# Side-chain substitutions in a minibinder against a Ferrovibrio hemerythrin family protein

The target is a hemerythrin family protein from Ferrovibrio sp.: MGYSRHFALPEAARIQYNALDEQHESLLDELNDYLDMLRGNAGRLPADQCFDRLSDKMHSHFLHEEEIMAGLRYHGLDWHIGHHRESMARLQSLRSQCIDKGYIDIDDINDCFSQVIDDVLRADLQFKTFLHVRGIL

The starting design is an 88-residue minibinder: DAIKIMEELLEEIKTSKDPKEIIKLIKELIKLIFEQMNFSERVQEQSKEVVKEFENSVIKKIKEGQDVNLAEVLVMLEIKLQVAKIRQ

A model of the two together, with the target as the first chain:
Amino acid sequence: MGYSRHFALPEAARIQYNALDEQHESLLDELNDYLDMLRGNAGRLPADQCFDRLSDKMHSHFLHEEEIMAGLRYHGLDWHIGHHRESMARLQSLRSQCIDKGYIDIDDINDCFSQVIDDVLRADLQFKTFLHVRGIL
Amino acid sequence: DAIKIMEELLEEIKTSKDPKEIIKLIKELIKLIFEQMNFSERVQEQSKEVVKEFENSVIKKIKEGQDVNLAEVLVMLEIKLQVAKIRQ
Repeated sequence: MGYSRHFALPEAARIQYNALDEQHESLLDELNDYLDMLRGNAGRLPADQCFDRLSDKMHSHFLHEEEIMAGLRYHGLDWHIGHHRESMARLQSLRSQCIDKGYIDIDDINDCFSQVIDDVLRADLQFKTFLHVRGIL
Repeated sequence: DAIKIMEELLEEIKTSKDPKEIIKLIKELIKLIFEQMNFSERVQEQSKEVVKEFENSVIKKIKEGQDVNLAEVLVMLEIKLQVAKIRQ
């Protein structure tokens, strides 16, 4: 197949809150950058800075999201903060695995998408429901 | 082609209005995905939990006369399908 191998934000994952949807797209952009780089490097990348940019973006996204949730007095904020800590820990676990073996390959990128990003996107659907009930959406 | 069948199943899930048929299709799709792909045990367990929570939600919402929300299952299925397409 001669077409793009990129991940797309599932339509069901769209919160329809622009700032958060844009940040979710930005996380996928980091994964897609890795996919592009793997194409040019025989399917392996050095693990020197494994997931560093994604980790920074996820942390920033979580802080911004928590700020929005706090400002709206979202009742699930405490749970969401805990979930964010667990998500960061899961990413660090994947990062450590890549560092230990010395490279990043497509399986690592797929694991990040299917394990970490999946869980992050699904958790925000509860916040979408809150926004709908409050009439903000 | 297994990917094509997976895509057709996902579209049927999105358009069906029968909760029992939706649950059946979800189970068929997730079974096919895991037969074709070597997802980790953690991913498989997370996916099974999402499906189980949806099944429980369907039972509760039918008893209470409320609408069924597929969004979490659809996100999970879509992501696994995208991974299957990348590995193809």

The site combines the target's N-terminal segment, including F7, A8, P10 and A12, with a helical surface running from I106 to L125. It mixes nonpolar side chains such as F113 with charged ones such as D107, D118 and R122. The binder lays its fourth helix across this surface.

All structures and binding effects here are computed estimates that experiments would have to confirm. Each design makes one substitution in the parent sequence, meaning the best sequence so far, and is compared with it. Substitutions always refer to the binder.

## Design 1: Q82Y

The Q82Y variant is predicted to be severely impaired in binding. In the parent, Q82 on helix 4 rests against target F7, A8 and F113 and hydrogen-bonds to the A8 backbone. With tyrosine, no reliable bound arrangement emerges. A bulky ring probably cannot reproduce the fit of the slender amide, and Q82 stays.

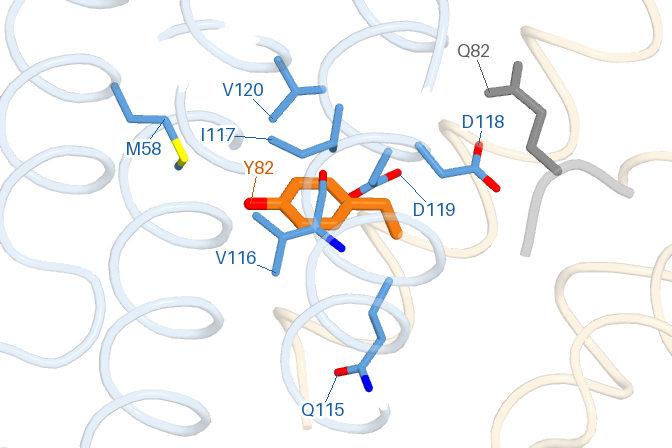
Q82Y overlaid on the parent's pose near target M58 and Q115 to V120, with the old side chain gray, the new one orange and target residues blue. Dashes in these pictures mark polar contacts in a single prediction; a bond that most other predictions lack is treated as absent in the text.

## Design 2: E78M

E78M yields a binder predicted to be about equivalent to the parent. Glutamate and methionine both lie against target P10, suggesting that this helix 4 contact needs a stretch of carbon chain more than a charge. Elsewhere, binder I3 reaches target E11 and A12, and binder E72 pairs with target R122, without clear benefit. The parent stands.

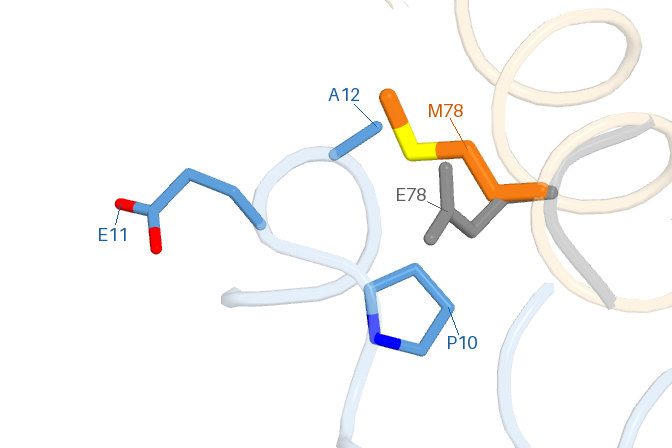
E78M beside target P10, E11 and A12.

## Design 3: V75L

Carrying V75L, the modelled complex appears about as stable as the parent's. Valine, in helix 4, touches target A12, A13 and R122, whereas the longer leucine meets P10, L121 and R122. Binder V83 and I86 gain contact with target F113 and N110 respectively, while binder L74 leaves target A12. The gains and losses seem to cancel, and V75 is kept.

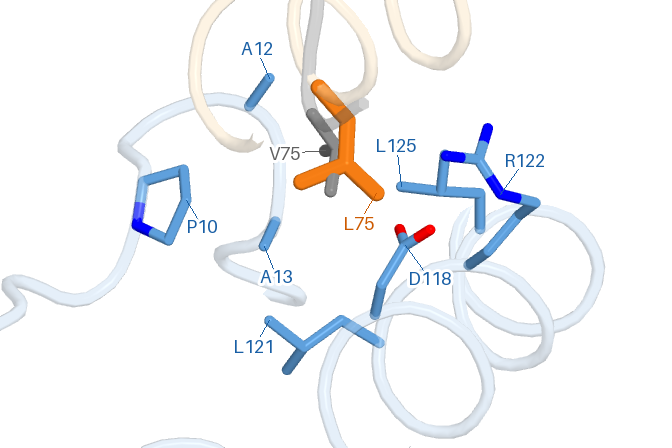
V75L among target P10, A12, A13, D118, L121, R122 and L125.

## Design 4: Q46S

Q46S against the parent is a tie in predicted binding. In this background, neither glutamine nor serine at this helix 3 position makes lasting contact with the target, so shortening the side chain presumably costs little. Q46 remains.

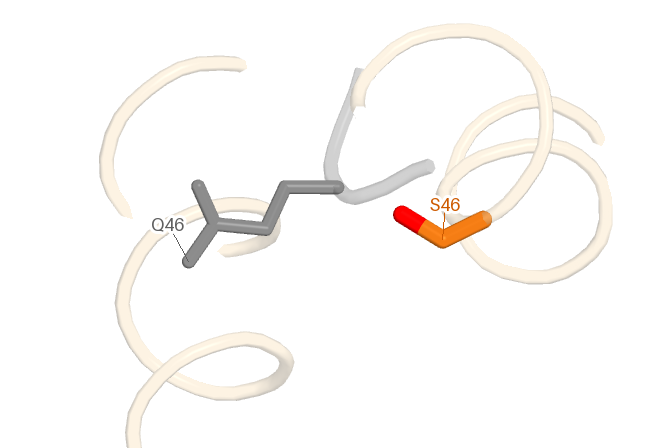
Q46S with the parent overlaid on the variant's pose and no target residue near enough to draw.

## Design 5: V68L

V68L is predicted to be beneficial for binding. Valine on helix 4 has no consistent target contact, while leucine just grazes target R122, and binder E72 gains a salt bridge to that arginine. The added reach may help settle this end of the helix. The salt bridge alone is a doubtful explanation, since it also appears with E78M. V68L enters the parent sequence.

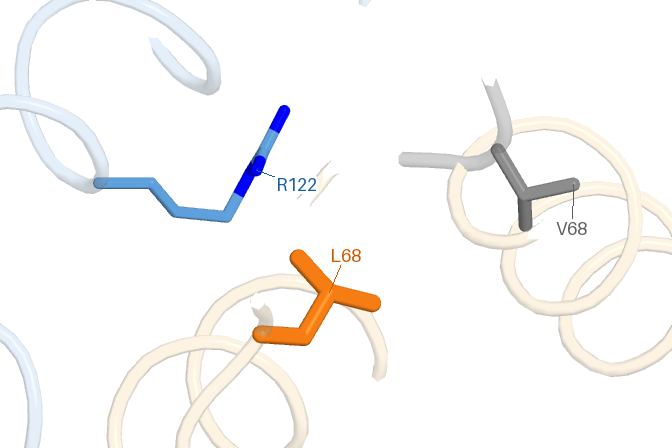
V68L near target R122, with the earlier binder overlaid on the variant's pose.

## Design 6: L81I

With L81I, predicted affinity is retained at about the parent's level. Although position 81 lies on helix 4, neither isomer engages the target steadily. Moving the branch point of this nonpolar side chain appears harmless, and L81 is left in place.

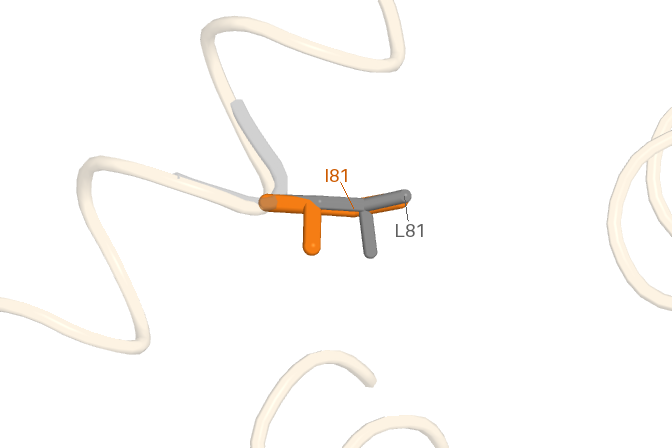
L81I, with no target residue within drawing range.

## Design 7: Q82Y

Now made alongside L68, Q82Y gives a variant whose predicted binding is badly impaired. Glutamine still nestles against target F7, A8 and F113 with its hydrogen bond to the A8 backbone, and tyrosine again leaves the binder without a dependable placement. The repetition suggests a local requirement that L68 cannot offset. The substitution is dropped.

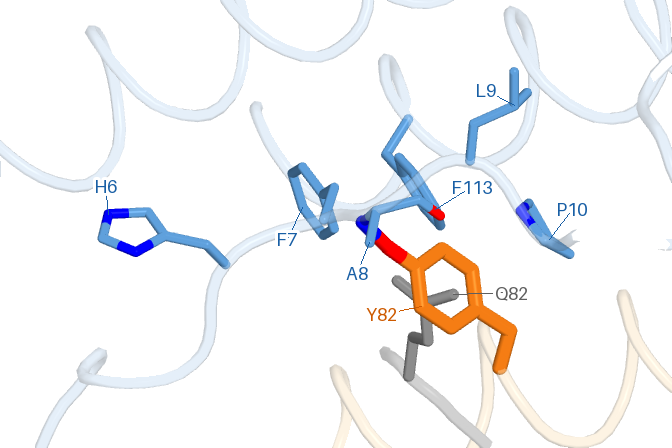
Q82Y beside target H6 to P10 and F113.

## Design 8: E72M

E72M yields a predicted tighter binder than the parent. Glutamate on helix 4 contacts target R122 and L125 and forms a salt bridge with the arginine. Methionine gives up the charge pair, keeps both neighbors and adds target Q126.

Arginine and glutamine have carbon stems beneath their polar tips, and together with leucine they can offer a nonpolar surface. Covering it is plausibly worth more than a salt bridge that competes with water. The parent sequence now carries V68L+E72M.

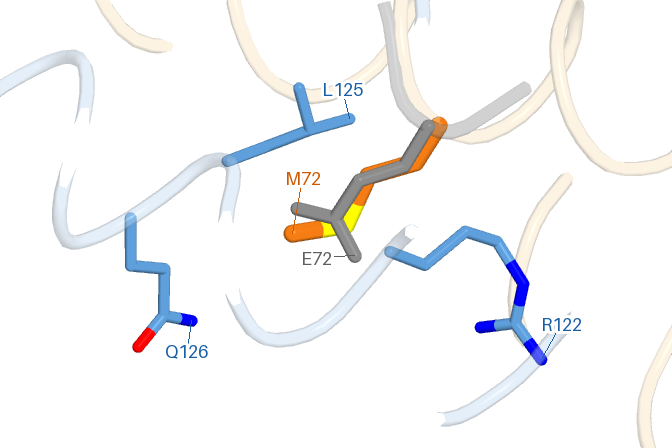
E72M with target R122, L125 and Q126.

## Design 9: S40L

Carrying S40L, the complex is predicted to be much less stable than the parent's. Serine sits in a binder loop and only brushes target Q115; leucine makes no steady contact. Farther away, binder M72 loses target L125 and binder L74 loses target A12. A larger nonpolar residue may disturb the loop and, through it, the seating of helix 4. S40 stays.

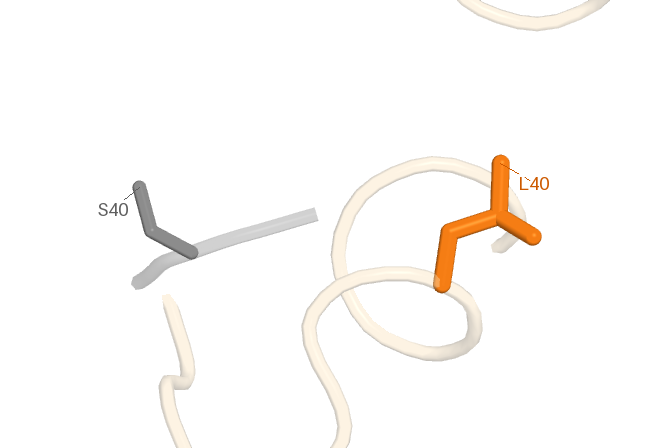
S40L with the parent overlaid on the variant's pose and no target residue close enough to show.

## Design 10: I79G

Between I79G and the parent, predicted binding favors the parent by a wide margin. Isoleucine, in the middle of the helix 4 contact face, lies against target F113, S114 and D118. Glycine loses all of these, and the binder shifts: its M72, L74 and Q82 part from target L125, A12 and F7 respectively. I79 thus looks like an anchor, though glycine's tendency to destabilize helices may also contribute. Isoleucine is kept.

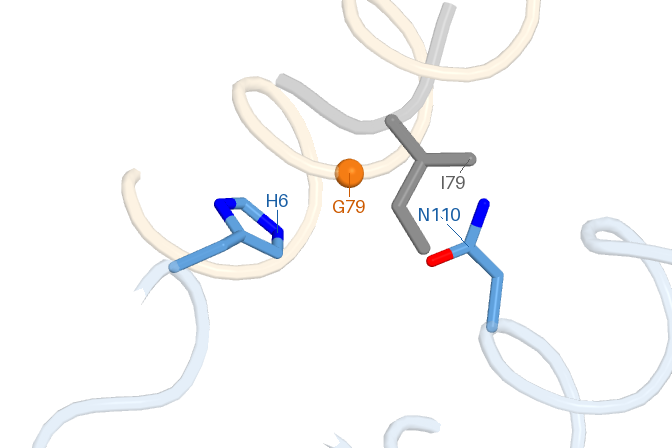
I79G near target H6 and N110, with the parent overlaid on the variant's pose.

## Design 11: Q88M

Q88M is expected to be strongly detrimental to binding. The binder's C-terminal glutamine only skims target M1 and Y3, yet with methionine the complex cannot be modelled with confidence. Such light contacts do not explain so large an effect. The parent keeps Q88.

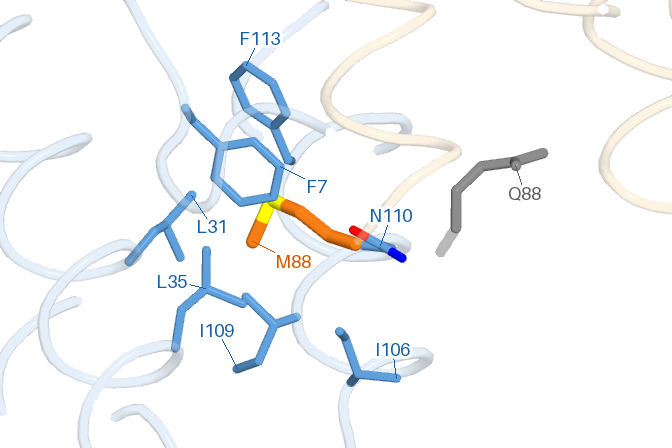
Q88M overlaid on the parent's pose, with target F7, L31, L35, I106, I109, N110 and F113.

## Design 12: L74I

With L74I, predicted affinity is diminished relative to the parent. Both side chains touch target A12 from helix 4, but in the variant binder M72 loses target L125. Isoleucine branches next to the backbone, which may alter how the helix sits even though the local contact survives. L74 remains.

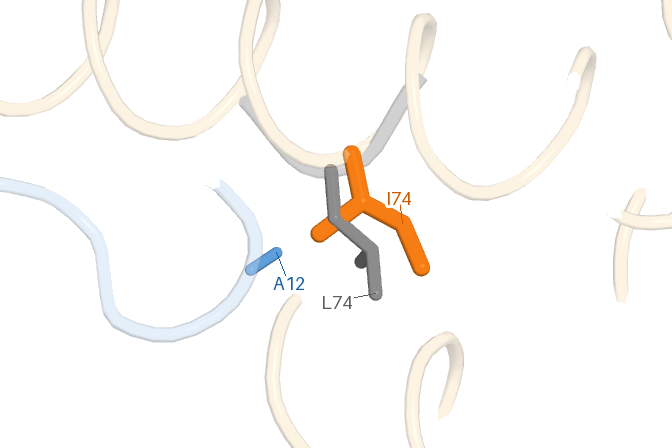
L74I next to target A12.

## Design 13: M72Q

In predicted binding, the M72Q variant is heavily impaired. Methionine spans target R122, L125 and Q126. Glutamine still leans on R122 and hydrogen-bonds to both its side chain and its backbone, but no longer reaches the other two residues.

Methionine is therefore preferred to both glutamate and glutamine, despite their similar lengths. The likely lesson is that broad nonpolar coverage counts for more here than polar bonds to the arginine. M72 is retained.

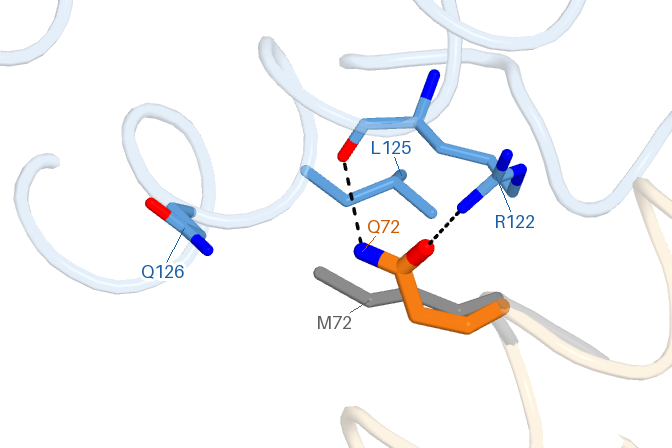
M72Q against target R122, L125 and Q126.

## Design 14: R87A

R87A yields a binder predicted to be far looser than the parent. Arginine at the end of helix 4 forms a salt bridge with target D107, while alanine is too short to hold any contact. Binder M72 also loses target Q126. Unlike the charge pair given up at position 72, this one is replaced by nothing, which may release that end of the helix. R87 stays.

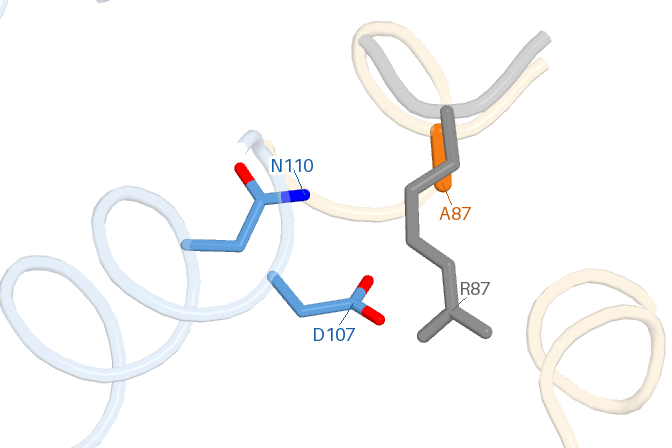
R87A with target D107 and N110.

## Design 15: R42K

Carrying R42K, the modelled complex appears roughly as stable as the parent's. Arginine on helix 3 forms a salt bridge with target D119, but also lies against the like-charged target R90. Lysine engages neither steadily. An attraction and a repulsion may have been removed together, with little net effect. The parent is unchanged.

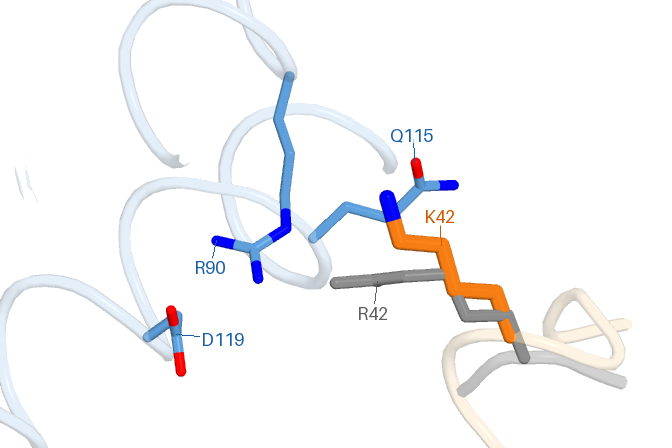
R42K near target R90, Q115 and D119.

## Design 16: L68T

L68T and the parent are tied in predicted binding. In the current parent, which has M72, L68 rests on target L125 and Q126. Threonine preserves those contacts and adds a hydrogen bond to target T129. It is about the size of the original valine, so bulk alone seems not to govern this position; the hydroxyl or the neighboring methionine may compensate. L68 is kept.

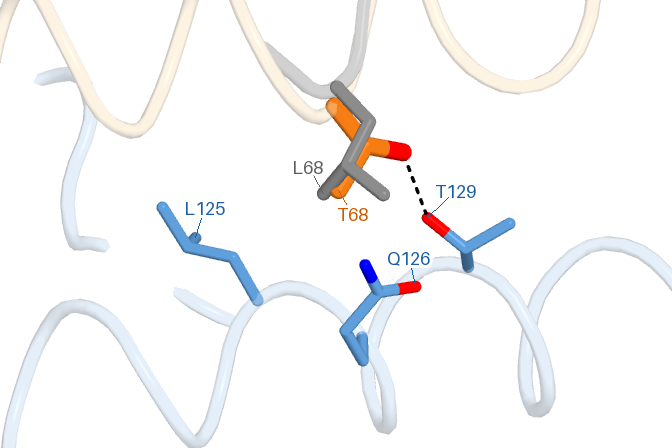
L68T with target L125, Q126 and T129.

## Design 17: Q88I

Q88I is predicted to be highly detrimental to binding. As with methionine, replacing the glutamine that lightly touches target M1 and Y3 leaves no trustworthy model of the complex. The two results suggest that a nonpolar side chain is unwelcome at this terminus, although the contacts do not show why. Q88 remains.

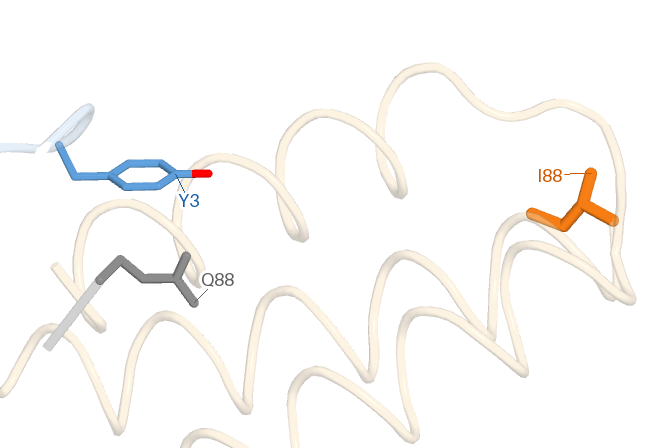
Q88I overlaid on the parent's pose, beside target Y3.

## Design 18: F39N

With F39N, predicted affinity is sharply diminished. The loop phenylalanine makes only glancing contact with target S114, yet the asparagine variant finds no well-defined position on the target. The interface contacts do not account for this; the ring may instead support the binder's own fold. F39 stays.

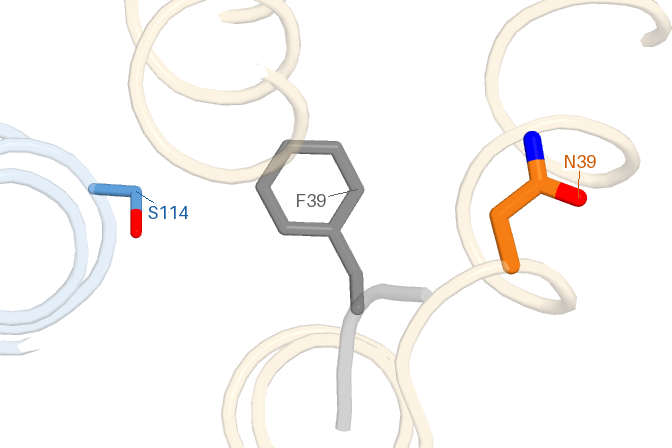
F39N overlaid on the parent's pose, beside target S114.

## Design 19: Q82N

The Q82N variant is predicted to bind much more weakly than the parent. Asparagine has the same amide on a chain one carbon shorter. It still touches target F7, but loses A8, F113 and the hydrogen bond to the A8 backbone. Together with the tyrosine results, this suggests that the site needs both glutamine's reach and its narrow polar tip. Q82 is kept.

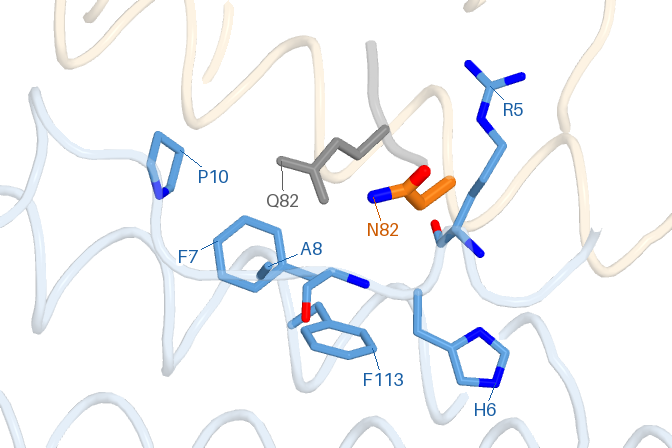
Q82N among target R5, H6, F7, A8, P10 and F113.

## The final design

The best design overall carries V68L+E72M: DAIKIMEELLEEIKTSKDPKEIIKLIKELIKLIFEQMNFSERVQEQSKEVVKEFENSVIKKIKEGQDLNLAMVLVMLEIKLQVAKIRQ

It is predicted to bind far better than the starting design, and its interface is modelled with confidence. Beyond the contacts already discussed, binder K80 forms a salt bridge with target D118, and binder Q46, unengaged earlier, now hydrogen-bonds to target D119 and R122.

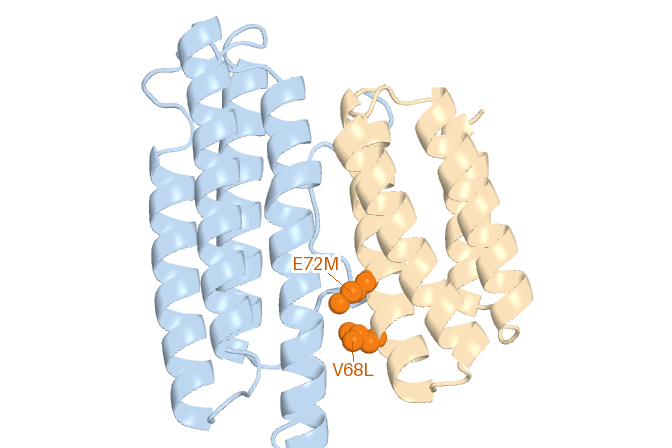
The whole final complex, with the target pale blue, the binder pale orange and side chains that differ from the start as orange spheres.

## What this target wants from a binder

The predictions favor a helix supported along its length by different kinds of side chain. At one end, binder position 72 does best with flexible, nonpolar methionine across target R122, L125 and Q126, with leucine or threonine nearby at 68. Leucine is preferred to isoleucine at 74, against target A12. In the middle, I79 supplies nonpolar bulk against target F113, S114 and D118, and Q82 reaches the backbone of target A8 with its amide. At the far end, R87 provides a long, positive side chain for target D107.

Binder positions 42, 46, 75, 78 and 81 tolerate the substitutions tried, without predicted gain. The models argue against a polar residue at 72, glycine at 79, a shorter or aromatic residue at 82 and alanine at 87. They also disfavor nonpolar replacements for S40 and Q88 and a small polar replacement for F39, so a residue that hardly meets the target is not necessarily free to change.